The surface that the nanobody covered on its target, a bacterial HicB family protein, consisted of several glutamate-rich strands and loops and one face of a neighbouring helix.

Target sequence: MSYLKYKGYLGTIEPDLETGELFGKLAFIRDLITYEAETLKALEKAFQESVDGYLESCAELGKSPDQPFKGTFNVRISPELHRKAVLASSNSLNAFVSDAIQEKLMRLGA

Starting nanobody: QVQLVESGGGLVQAEGSLRLSCLVSGDYSRYNTMGWYRQAPGKQREFVARIDFIGITKYADSVRGRFTISKDNSKKTLYLQMGSLQPEDTAVYYCRLLSREIYWGQGTQVTVSS

The two are predicted to dock like this:
């Protein structure tokens, strides 16, 4: 999946088959910010302007802007894996899980 | 859920004016892009105007200088002020909201007589 990238934000690139235009939204955040344009180059500009406008709007309203990938997420795993992970981690389950994710990503060529 | 309800269409003589409204009901975000499209009988739906959340507007060449798009976030309403109307502007006008999904209104008929 290819994303537009700007100031730490990611933006989707999606076709509107009814109108022949392109659109997208800021990805992996709770606030819903959308943009659209007629070409990919114009869409990238619209995305960047949307990020800048979002940040400015948050500042004016005294609101903290949403950030993607805060490093906190919920998962559900088997009780057996949970037990083994806890017992195998020495001082930090967070560190153990972080290392495991890094190892898996390295195996996938990430 | 989001719903769009257009109003303000009708019959008007050439060179007349109309103001279309589109009320958004349900979950509304001030950060959404909204626009107007139109479809005349026997033709494809065509772009009329768009406004993003920053306030940047874009118009089809055929309406530039005659139509003005605007929105009022406190009323959750999109507007299209149409001036100098011509018979070629006769169409069903649709409100479009780009939100979690693309939403269309039911349309409102604008008929411009000679």
């Amino acid at each position: 999946m290819s994303y537009l990238k700007y100031k730490g934000y990611l933006g989707t690139i999606e076709p509107d088959l009814e109108t022949g235009e392109l659109f997208g939204k800021l990805a992996f955040i709770r606030d819903l910010i959308t943009y659209e344009a007629e070409t990919l180059k114009a869409l990238e500009k619209a995305f960047q302007e949307s990020v800048d406008g979002y940040l400015e709007s948050c500042a004016e309203l005294g609101k903290s802007p949403d950030q993607p990938f805060k490093g906190t997420f919920n998962v559900r795993i088997s009780p057996e894996l949970h037990r083994k992970a806890v017992l195998a981690s020495s001082n930090s389950l967070n560190a153990f899980v972080s290392d495991a994710i890094q190892e898996k990503l390295m195996r996938l060529g990430a | 859920q989001v719903q769009l309800v257009e109003s303000g269409g009708g019959l008007v003589q050439a060179e007349g004016s109309l103001r279309l409204s589109c009320l958004v009901s349900g979950d509304y975000s001030r950060y959404n892009t909204m626009g107007w499209y139109r479809q005349a009988p026997g033709k494809q739906r065509e772009f009329v105007a768009r406004i993003d959340f920053i306030g940047i507007t874009k118009y089809a060449d055929s309406v530039r200088g005659r139509f003005t798009i605007s929105k009022d976030n406190s009323k959750k309403t999109l507007y299209l002020q149409m001036g100098s109307l011509q018979p070629e502007d006769t169409a069903v006008y649709y409100c479009r909201l780009l939100s979690r999904e693309i939403y269309w209104g039911q349309g409102t008929q604008v008929t411009v007589s000679s």

Residues are numbered sequentially along each chain, not by an antibody scheme. All structures and effects on binding were estimates from a structure prediction model, and none was measured.

In the starting model, CDR1 lay along the target's Leu32 to Thr34, CDR2 reached the helix, and CDR3 and part of the framework covered the strands and loops. Each design introduced one or two mutations into the running best, initially the starting nanobody.

## Design 1: Phe53→Thr/Ile56→Met

In the binder's CDR2, Phe53 rested against the target's Ile33 and helix residues Ser50, Gly53 and Tyr54, while Ile56 grazed the target's Glu49. Phe53→Thr/Ile56→Met yielded a binder predicted to grip far less firmly than the running best. It could not be placed reliably on the target. Threonine probably covered too little of the surface beneath the phenyl ring, although the methionine may have contributed.

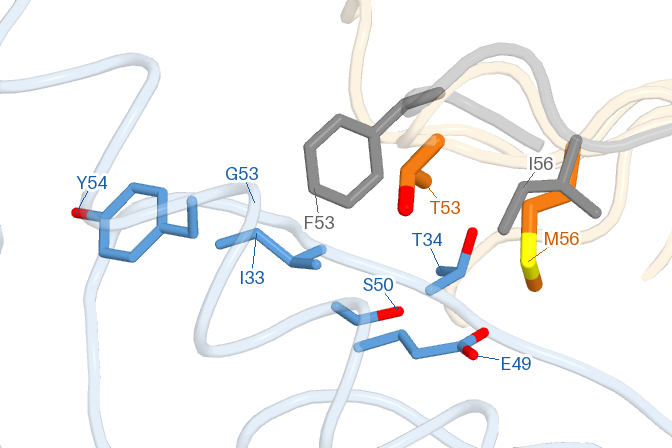
Phe53→Thr/Ile56→Met laid onto the earlier pose, with old side chains in gray, new ones in orange and target residues, including Ile33, Glu49 and Tyr54, in blue. The close-ups each come from a single predicted structure, whose polar contacts are dashed; the text counts only contacts that most of the models share.

## Design 2: Arg100→Glu

Arg100, in CDR3, made only glancing contact with the target's Lys25 and Leu32. For Arg100→Glu, the predicted verdict on binding was neutral. The glutamate leaned on Leu32, and the binder's Tyr37 gained packing with target Glu21 while its Lys58 left target Glu38. This peripheral position evidently tolerated charge reversal, but the mutation was not kept.

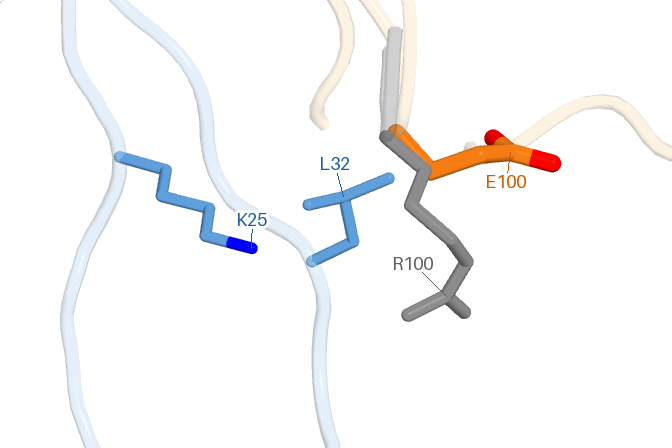
Arg100→Glu beside target Lys25 and Leu32.

## Design 3: Met34→Gln

Met34, in CDR1, had no persistent contact with the target. With Met34→Gln, predicted binding held steady, and the running best was unchanged. Glutamine made no lasting contact either. This position usually points into a nanobody's core, so the result said little about the interface.

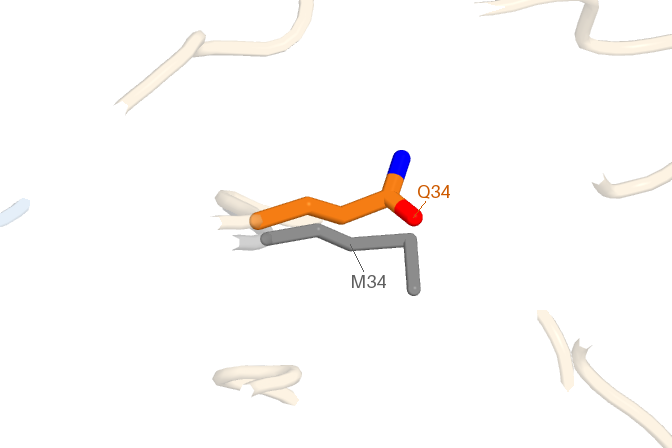
Met34→Gln, with no target residue close enough to be drawn.

## Design 4: Phe53→Trp/Ile102→Tyr

Phe53 spanned the target's Ile33 and helix, and Ile102, in CDR3, lay against the target's Asp16 and Phe23. The model output for Phe53→Trp/Ile102→Tyr was severely impaired binding. No dependable arrangement of the complex emerged. Both replacements were bulkier, and either could have crowded a closely fitted site.

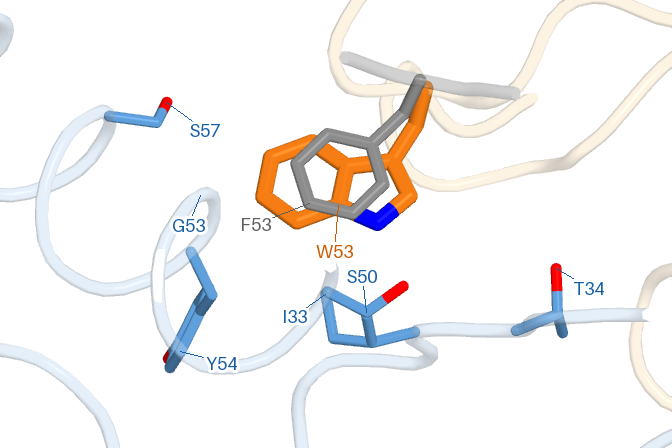
Phe53→Trp among target Ile33, Ser50, Gly53 and Tyr54.

## Design 5: Tyr31→Phe/Arg50→Asn

Tyr31, in CDR1, contacted the target's Ile33 and Tyr54, hydrogen-bonded to its Ser57 and paired backbone to backbone with its Thr34. Arg50, in CDR2, formed salt bridges with the target's Glu21 and Glu38 and lay across Glu36. Tyr31→Phe/Arg50→Asn gave a much weaker predicted grip.

Phe31 retained Ile33 and Tyr54 but lost both hydrogen bonds, and Asn50 offered only a hydrogen bond to Glu36. A short, neutral amide cannot bridge carboxylates as arginine does, which plausibly explained much of the decline, though the two mutations were not separated.

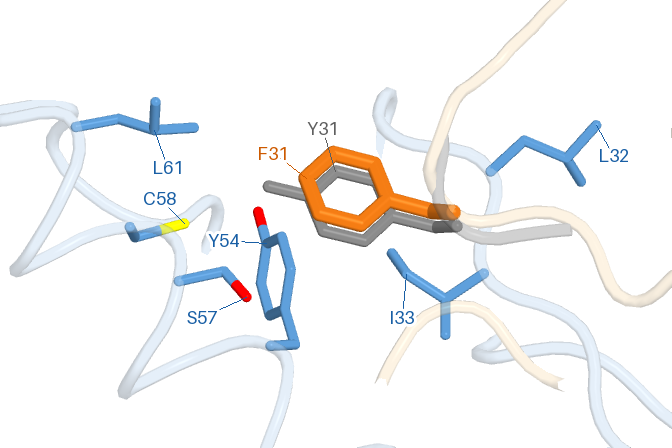
Tyr31→Phe near target Ile33, Tyr54 and Ser57.

## Design 6: Arg96→Ala/Arg100→Trp

In CDR3, Arg96 formed salt bridges with the target's Asp16, Glu21 and Glu36, whereas Arg100 only brushed its Lys25 and Leu32. The computed verdict on Arg96→Ala/Arg100→Trp was strongly unfavorable. The binder's position became uncertain. Since Arg100 had already proved replaceable, the likelier cause was the removal of a positive charge from the acidic cluster, but the bulk of tryptophan could not be excluded.

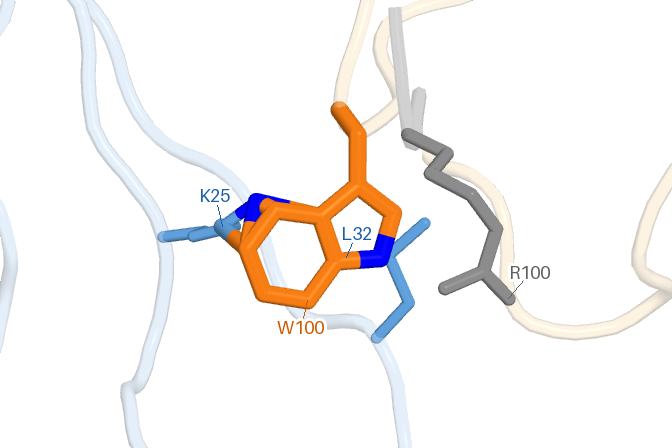
Arg100→Trp beside target Lys25 and Leu32.

## Design 7: Arg50→Gly/Leu98→Thr

Arg50 bridged the target's Glu21 and Glu38. Leu98, in CDR3, sat against the target's Phe23, Thr34 and Glu36, with a backbone hydrogen bond to Thr34. Predicted binding worsened sharply with Arg50→Gly/Leu98→Thr. The model found no credible docking. Glycine removed the charge and threonine reduced the hydrophobic cover over Phe23, and either loss might have been sufficient.

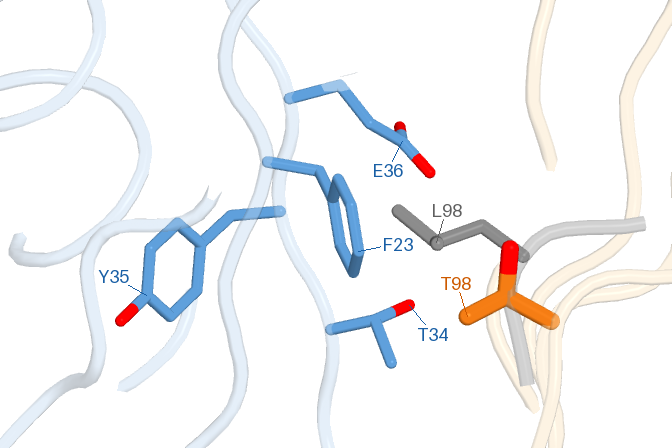
Leu98→Thr facing target Phe23, Thr34 and Glu36.

## Design 8: Asn32→Gly/Ser99→Lys

Asn32 in CDR1 and Ser99 in CDR3 both skirted the target's Leu32 and Thr34. For Asn32→Gly/Ser99→Lys, the model indicated greatly impaired binding. The complex had no well-defined geometry, which such faint contacts did not explain. Glycine may have loosened CDR1, or the long, positive lysine may have been poorly accommodated.

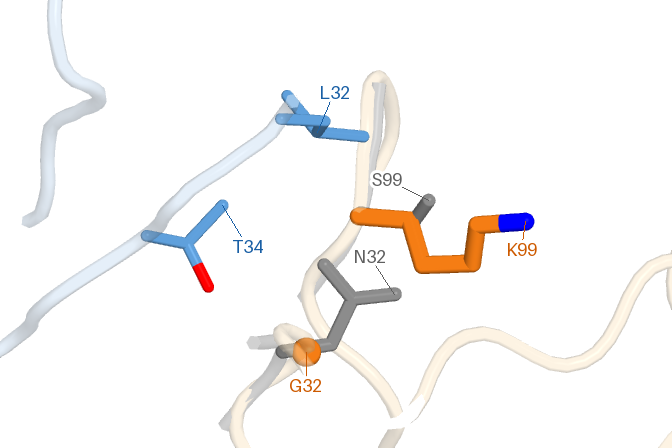
Asn32→Gly/Ser99→Lys near target Leu32 and Thr34.

## Design 9: Leu98→Tyr

Leu98 covered the target's Phe23, Thr34 and Glu36. Leu98→Tyr yielded a binder expected to grip less firmly than the running best.

Tyrosine preserved those contacts and the backbone bond and also reached target Gly24, while the binder's Ile56 settled against target Glu49. However, the binder's Tyr31 lost its bond to Ser57, its Lys58 left Glu38, and its Ile102 left Asp16. The larger ring seemed to have shifted the binder, gaining locally at the expense of the wider fit.

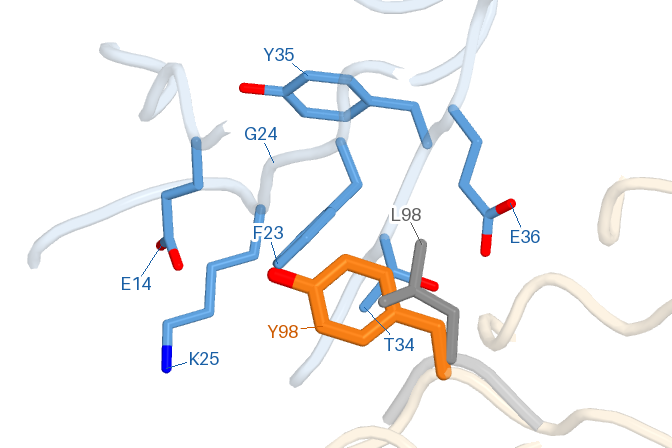
Leu98→Tyr with target Phe23, Gly24, Thr34 and Glu36.

## Design 10: Ser29→Thr

Ser29, in CDR1, hydrogen-bonded to the backbone of the target's Leu32. The predicted verdict on Ser29→Thr was neutral, and it was not retained. Threonine lost that bond and only grazed Leu32, but a backbone hydrogen bond appeared between the binder's Arg100 and target Lys25, perhaps compensating.

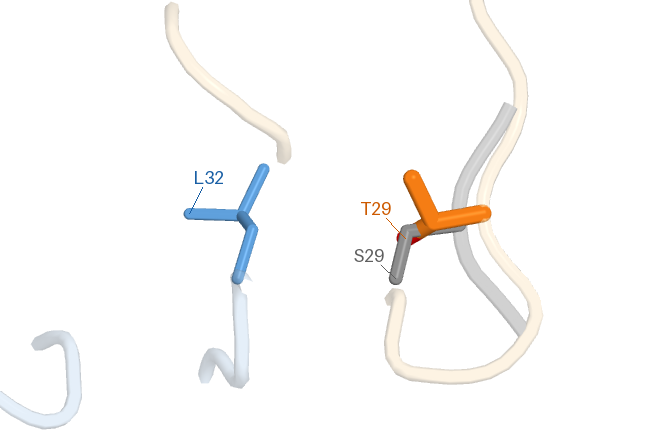
Ser29→Thr next to target Leu32.

## Design 11: Arg100→Asp

Arg100 lay at the margin of the interface, just within reach of the target's Lys25 and Leu32. Predicted binding improved with Arg100→Asp, and this design became the running best.

Aspartate itself only brushed Leu32. Elsewhere, the binder's Ser29 and Tyr37 gained packing with target Leu32 and Glu21, respectively, and its Tyr31 gained a backbone bond to Thr34. The binder's Thr33 lost its bonds to Thr34, and its Lys58 left Glu38. Removing a positive charge near Lys25 may have helped, but glutamate had done so without benefit. The shorter side chain therefore probably mattered, in a way its own contacts did not reveal.

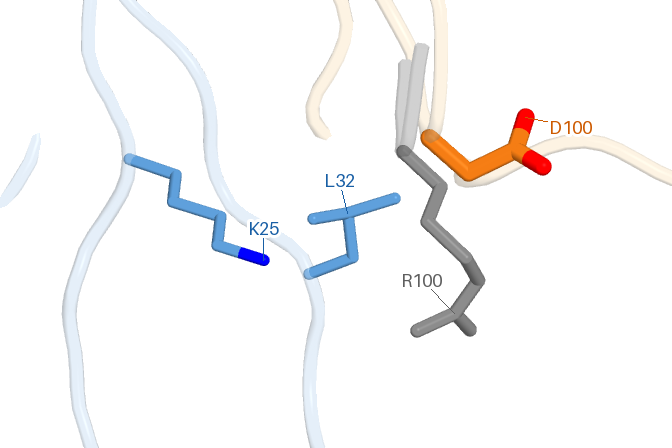
Arg100→Asp beside target Lys25 and Leu32.

## Design 12: Asp52→Asn/Ser99→Asp

Asp52, in CDR2, had been close to the target's like-charged Glu49 at the start, but had no steady contact in the running best. Ser99 lightly touched the target's Leu32 and Thr34. The model output for Asp52→Asn/Ser99→Asp was improved binding, and both mutations were carried forward alongside Asp100.

Neither new residue added a contact, although the binder's Thr33 regained a bond to the backbone of target Thr34 and its Tyr31 lost the recently acquired one. Asn52 may have relieved repulsion from Glu49, or Asp99 may have steadied CDR3, but neither could be credited alone.

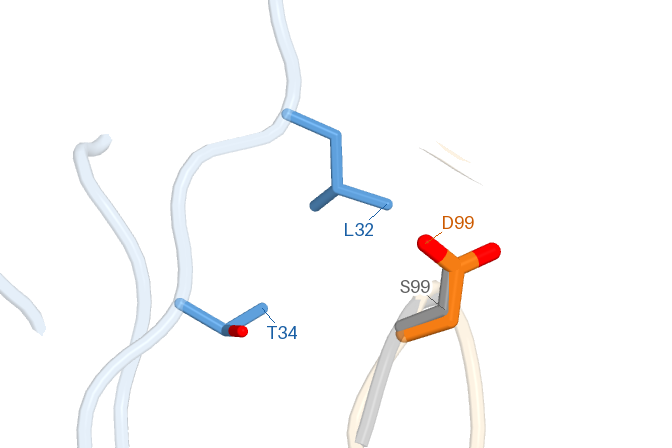
Ser99→Asp near target Leu32 and Thr34.

## Design 13: Ser29→Tyr/Phe53→Val

Ser29 now both touched and hydrogen-bonded to the target's Leu32, and Phe53 still lay on the target's Ile33 and helix. Ser29→Tyr/Phe53→Val yielded a far weaker predicted grip than the running best. The binder could not be positioned with confidence. Valine probably underfilled the helix site, while tyrosine may have been too large beside Leu32.

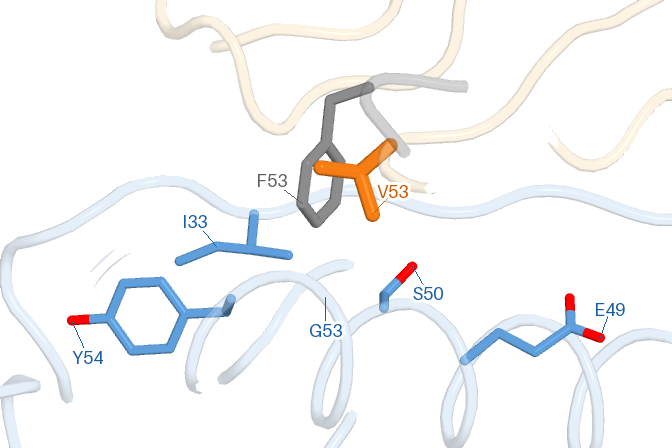
Phe53→Val among target Ile33, Ser50, Gly53 and Tyr54.

## Design 14: Tyr31→Gly

In the running best, Tyr31 rested on the target's Ile33 and Tyr54 and shared a backbone hydrogen bond with its Thr34. For Tyr31→Gly, the computed verdict was neutral, and tyrosine was kept.

Glycine gave up the ring contacts but preserved the backbone pairing. The binder's Thr33 gained a bond to target Thr34, and its Ile54 left target Glu49. The main chain thus appeared to matter more than the ring here, which pointed to Arg50 or the lost backbone bond as the difficulty in design 5.

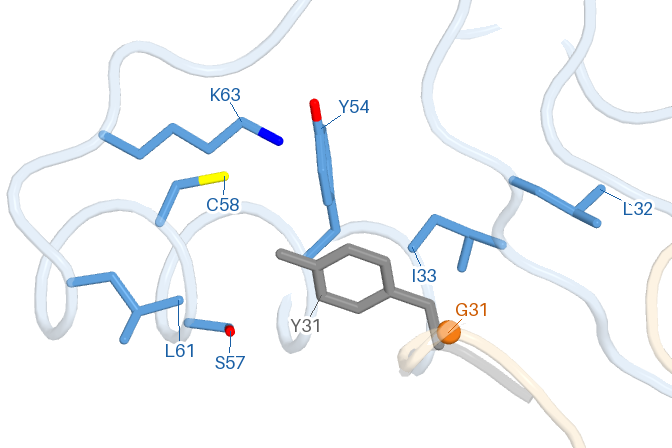
Tyr31→Gly near target Ile33, Tyr54 and Ser57.

## Design 15: Asp99→Arg

Asp99 made only slight contact with the target's Leu32 and Thr34. Predicted binding worsened with Asp99→Arg.

Arginine pressed against Leu32, and the binder's Thr33 and Ile102 gained contacts with target Thr34 and Asp16, respectively. However, the binder's Ser29 lost its hold on Leu32, and its Tyr31 lost the backbone pairing with Thr34. A long, positive side chain seemed to displace CDR1, as lysine may have done in design 8.

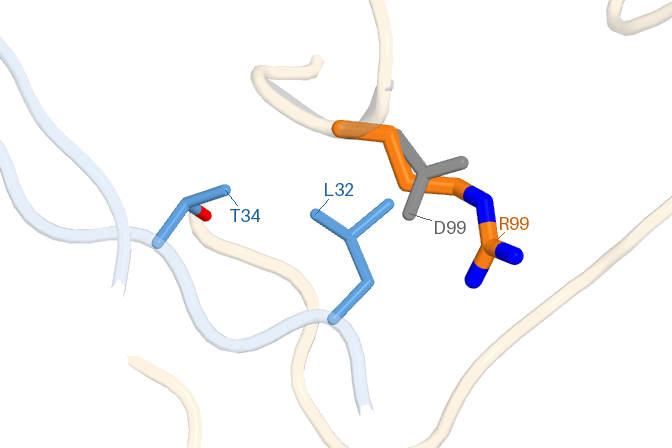
Asp99→Arg near target Leu32 and Thr34.

## Design 16: Ile56→Pro

Ile56 lay against the target's Glu49 in the running best. For Ile56→Pro, the model indicated impaired binding. Proline scarcely reached Glu49, and its constrained backbone may also have disturbed the CDR2 loop that presented Phe53.

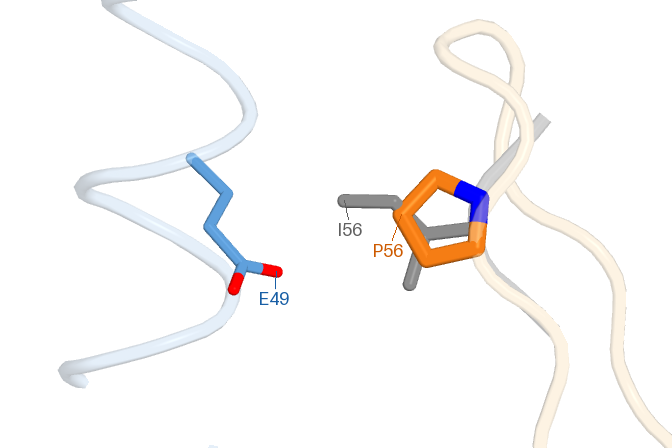
Ile56→Pro beside target Glu49.

## The resulting interface

The best design overall was design 12, carrying Asp52→Asn/Ser99→Asp/Arg100→Asp. It was predicted to bind far better than the starting nanobody, with a confidently modelled interface.

Final sequence: QVQLVESGGGLVQAEGSLRLSCLVSGDYSRYNTMGWYRQAPGKQREFVARINFIGITKYADSVRGRFTISKDNSKKTLYLQMGSLQPEDTAVYYCRLLDDEIYWGQGTQVTVSS

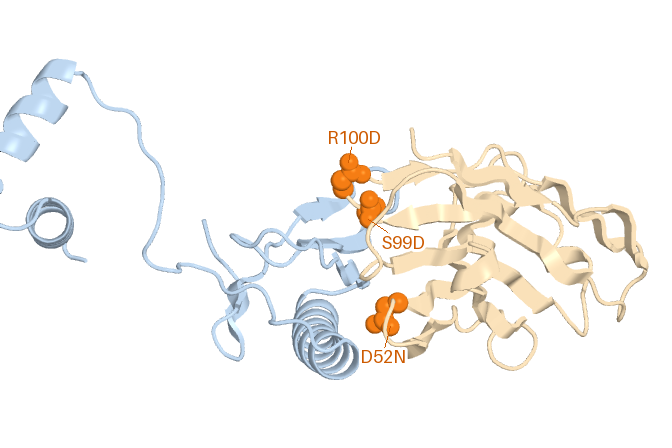
The whole final complex, with the target in pale blue, the binder in pale orange and the side chains that differ from the start as orange spheres.

The predictions favored a binder with arginines at 50 and 96 to meet the target's Asp16, Glu21, Glu36 and Glu38, phenylalanine at 53 against the target's Ile33 and helix, and leucine at 98 over the target's Phe23. Every design altering these positions fared worse, although only Leu98 was changed on its own. Backbone bonds from binder residues 31, 33 and 98 secured target Thr34, with the Tyr31 ring apparently dispensable. The framework's Tyr37, Arg45 and Trp104 engaged the target's Glu18, Thr19 and Glu21, but were never varied.

At the binder's margins, the predictions favored a small hydroxyl side chain at 29, isoleucine at 56, aspartate at 100, and asparagine at 52 together with aspartate at 99. They argued against a bulky ring at 98, proline at 56 and a long basic residue at 99. Acidic though this surface was, positive charge was favored where it could pair directly with a carboxylate, and short acidic residues were preferred at the tip of CDR3.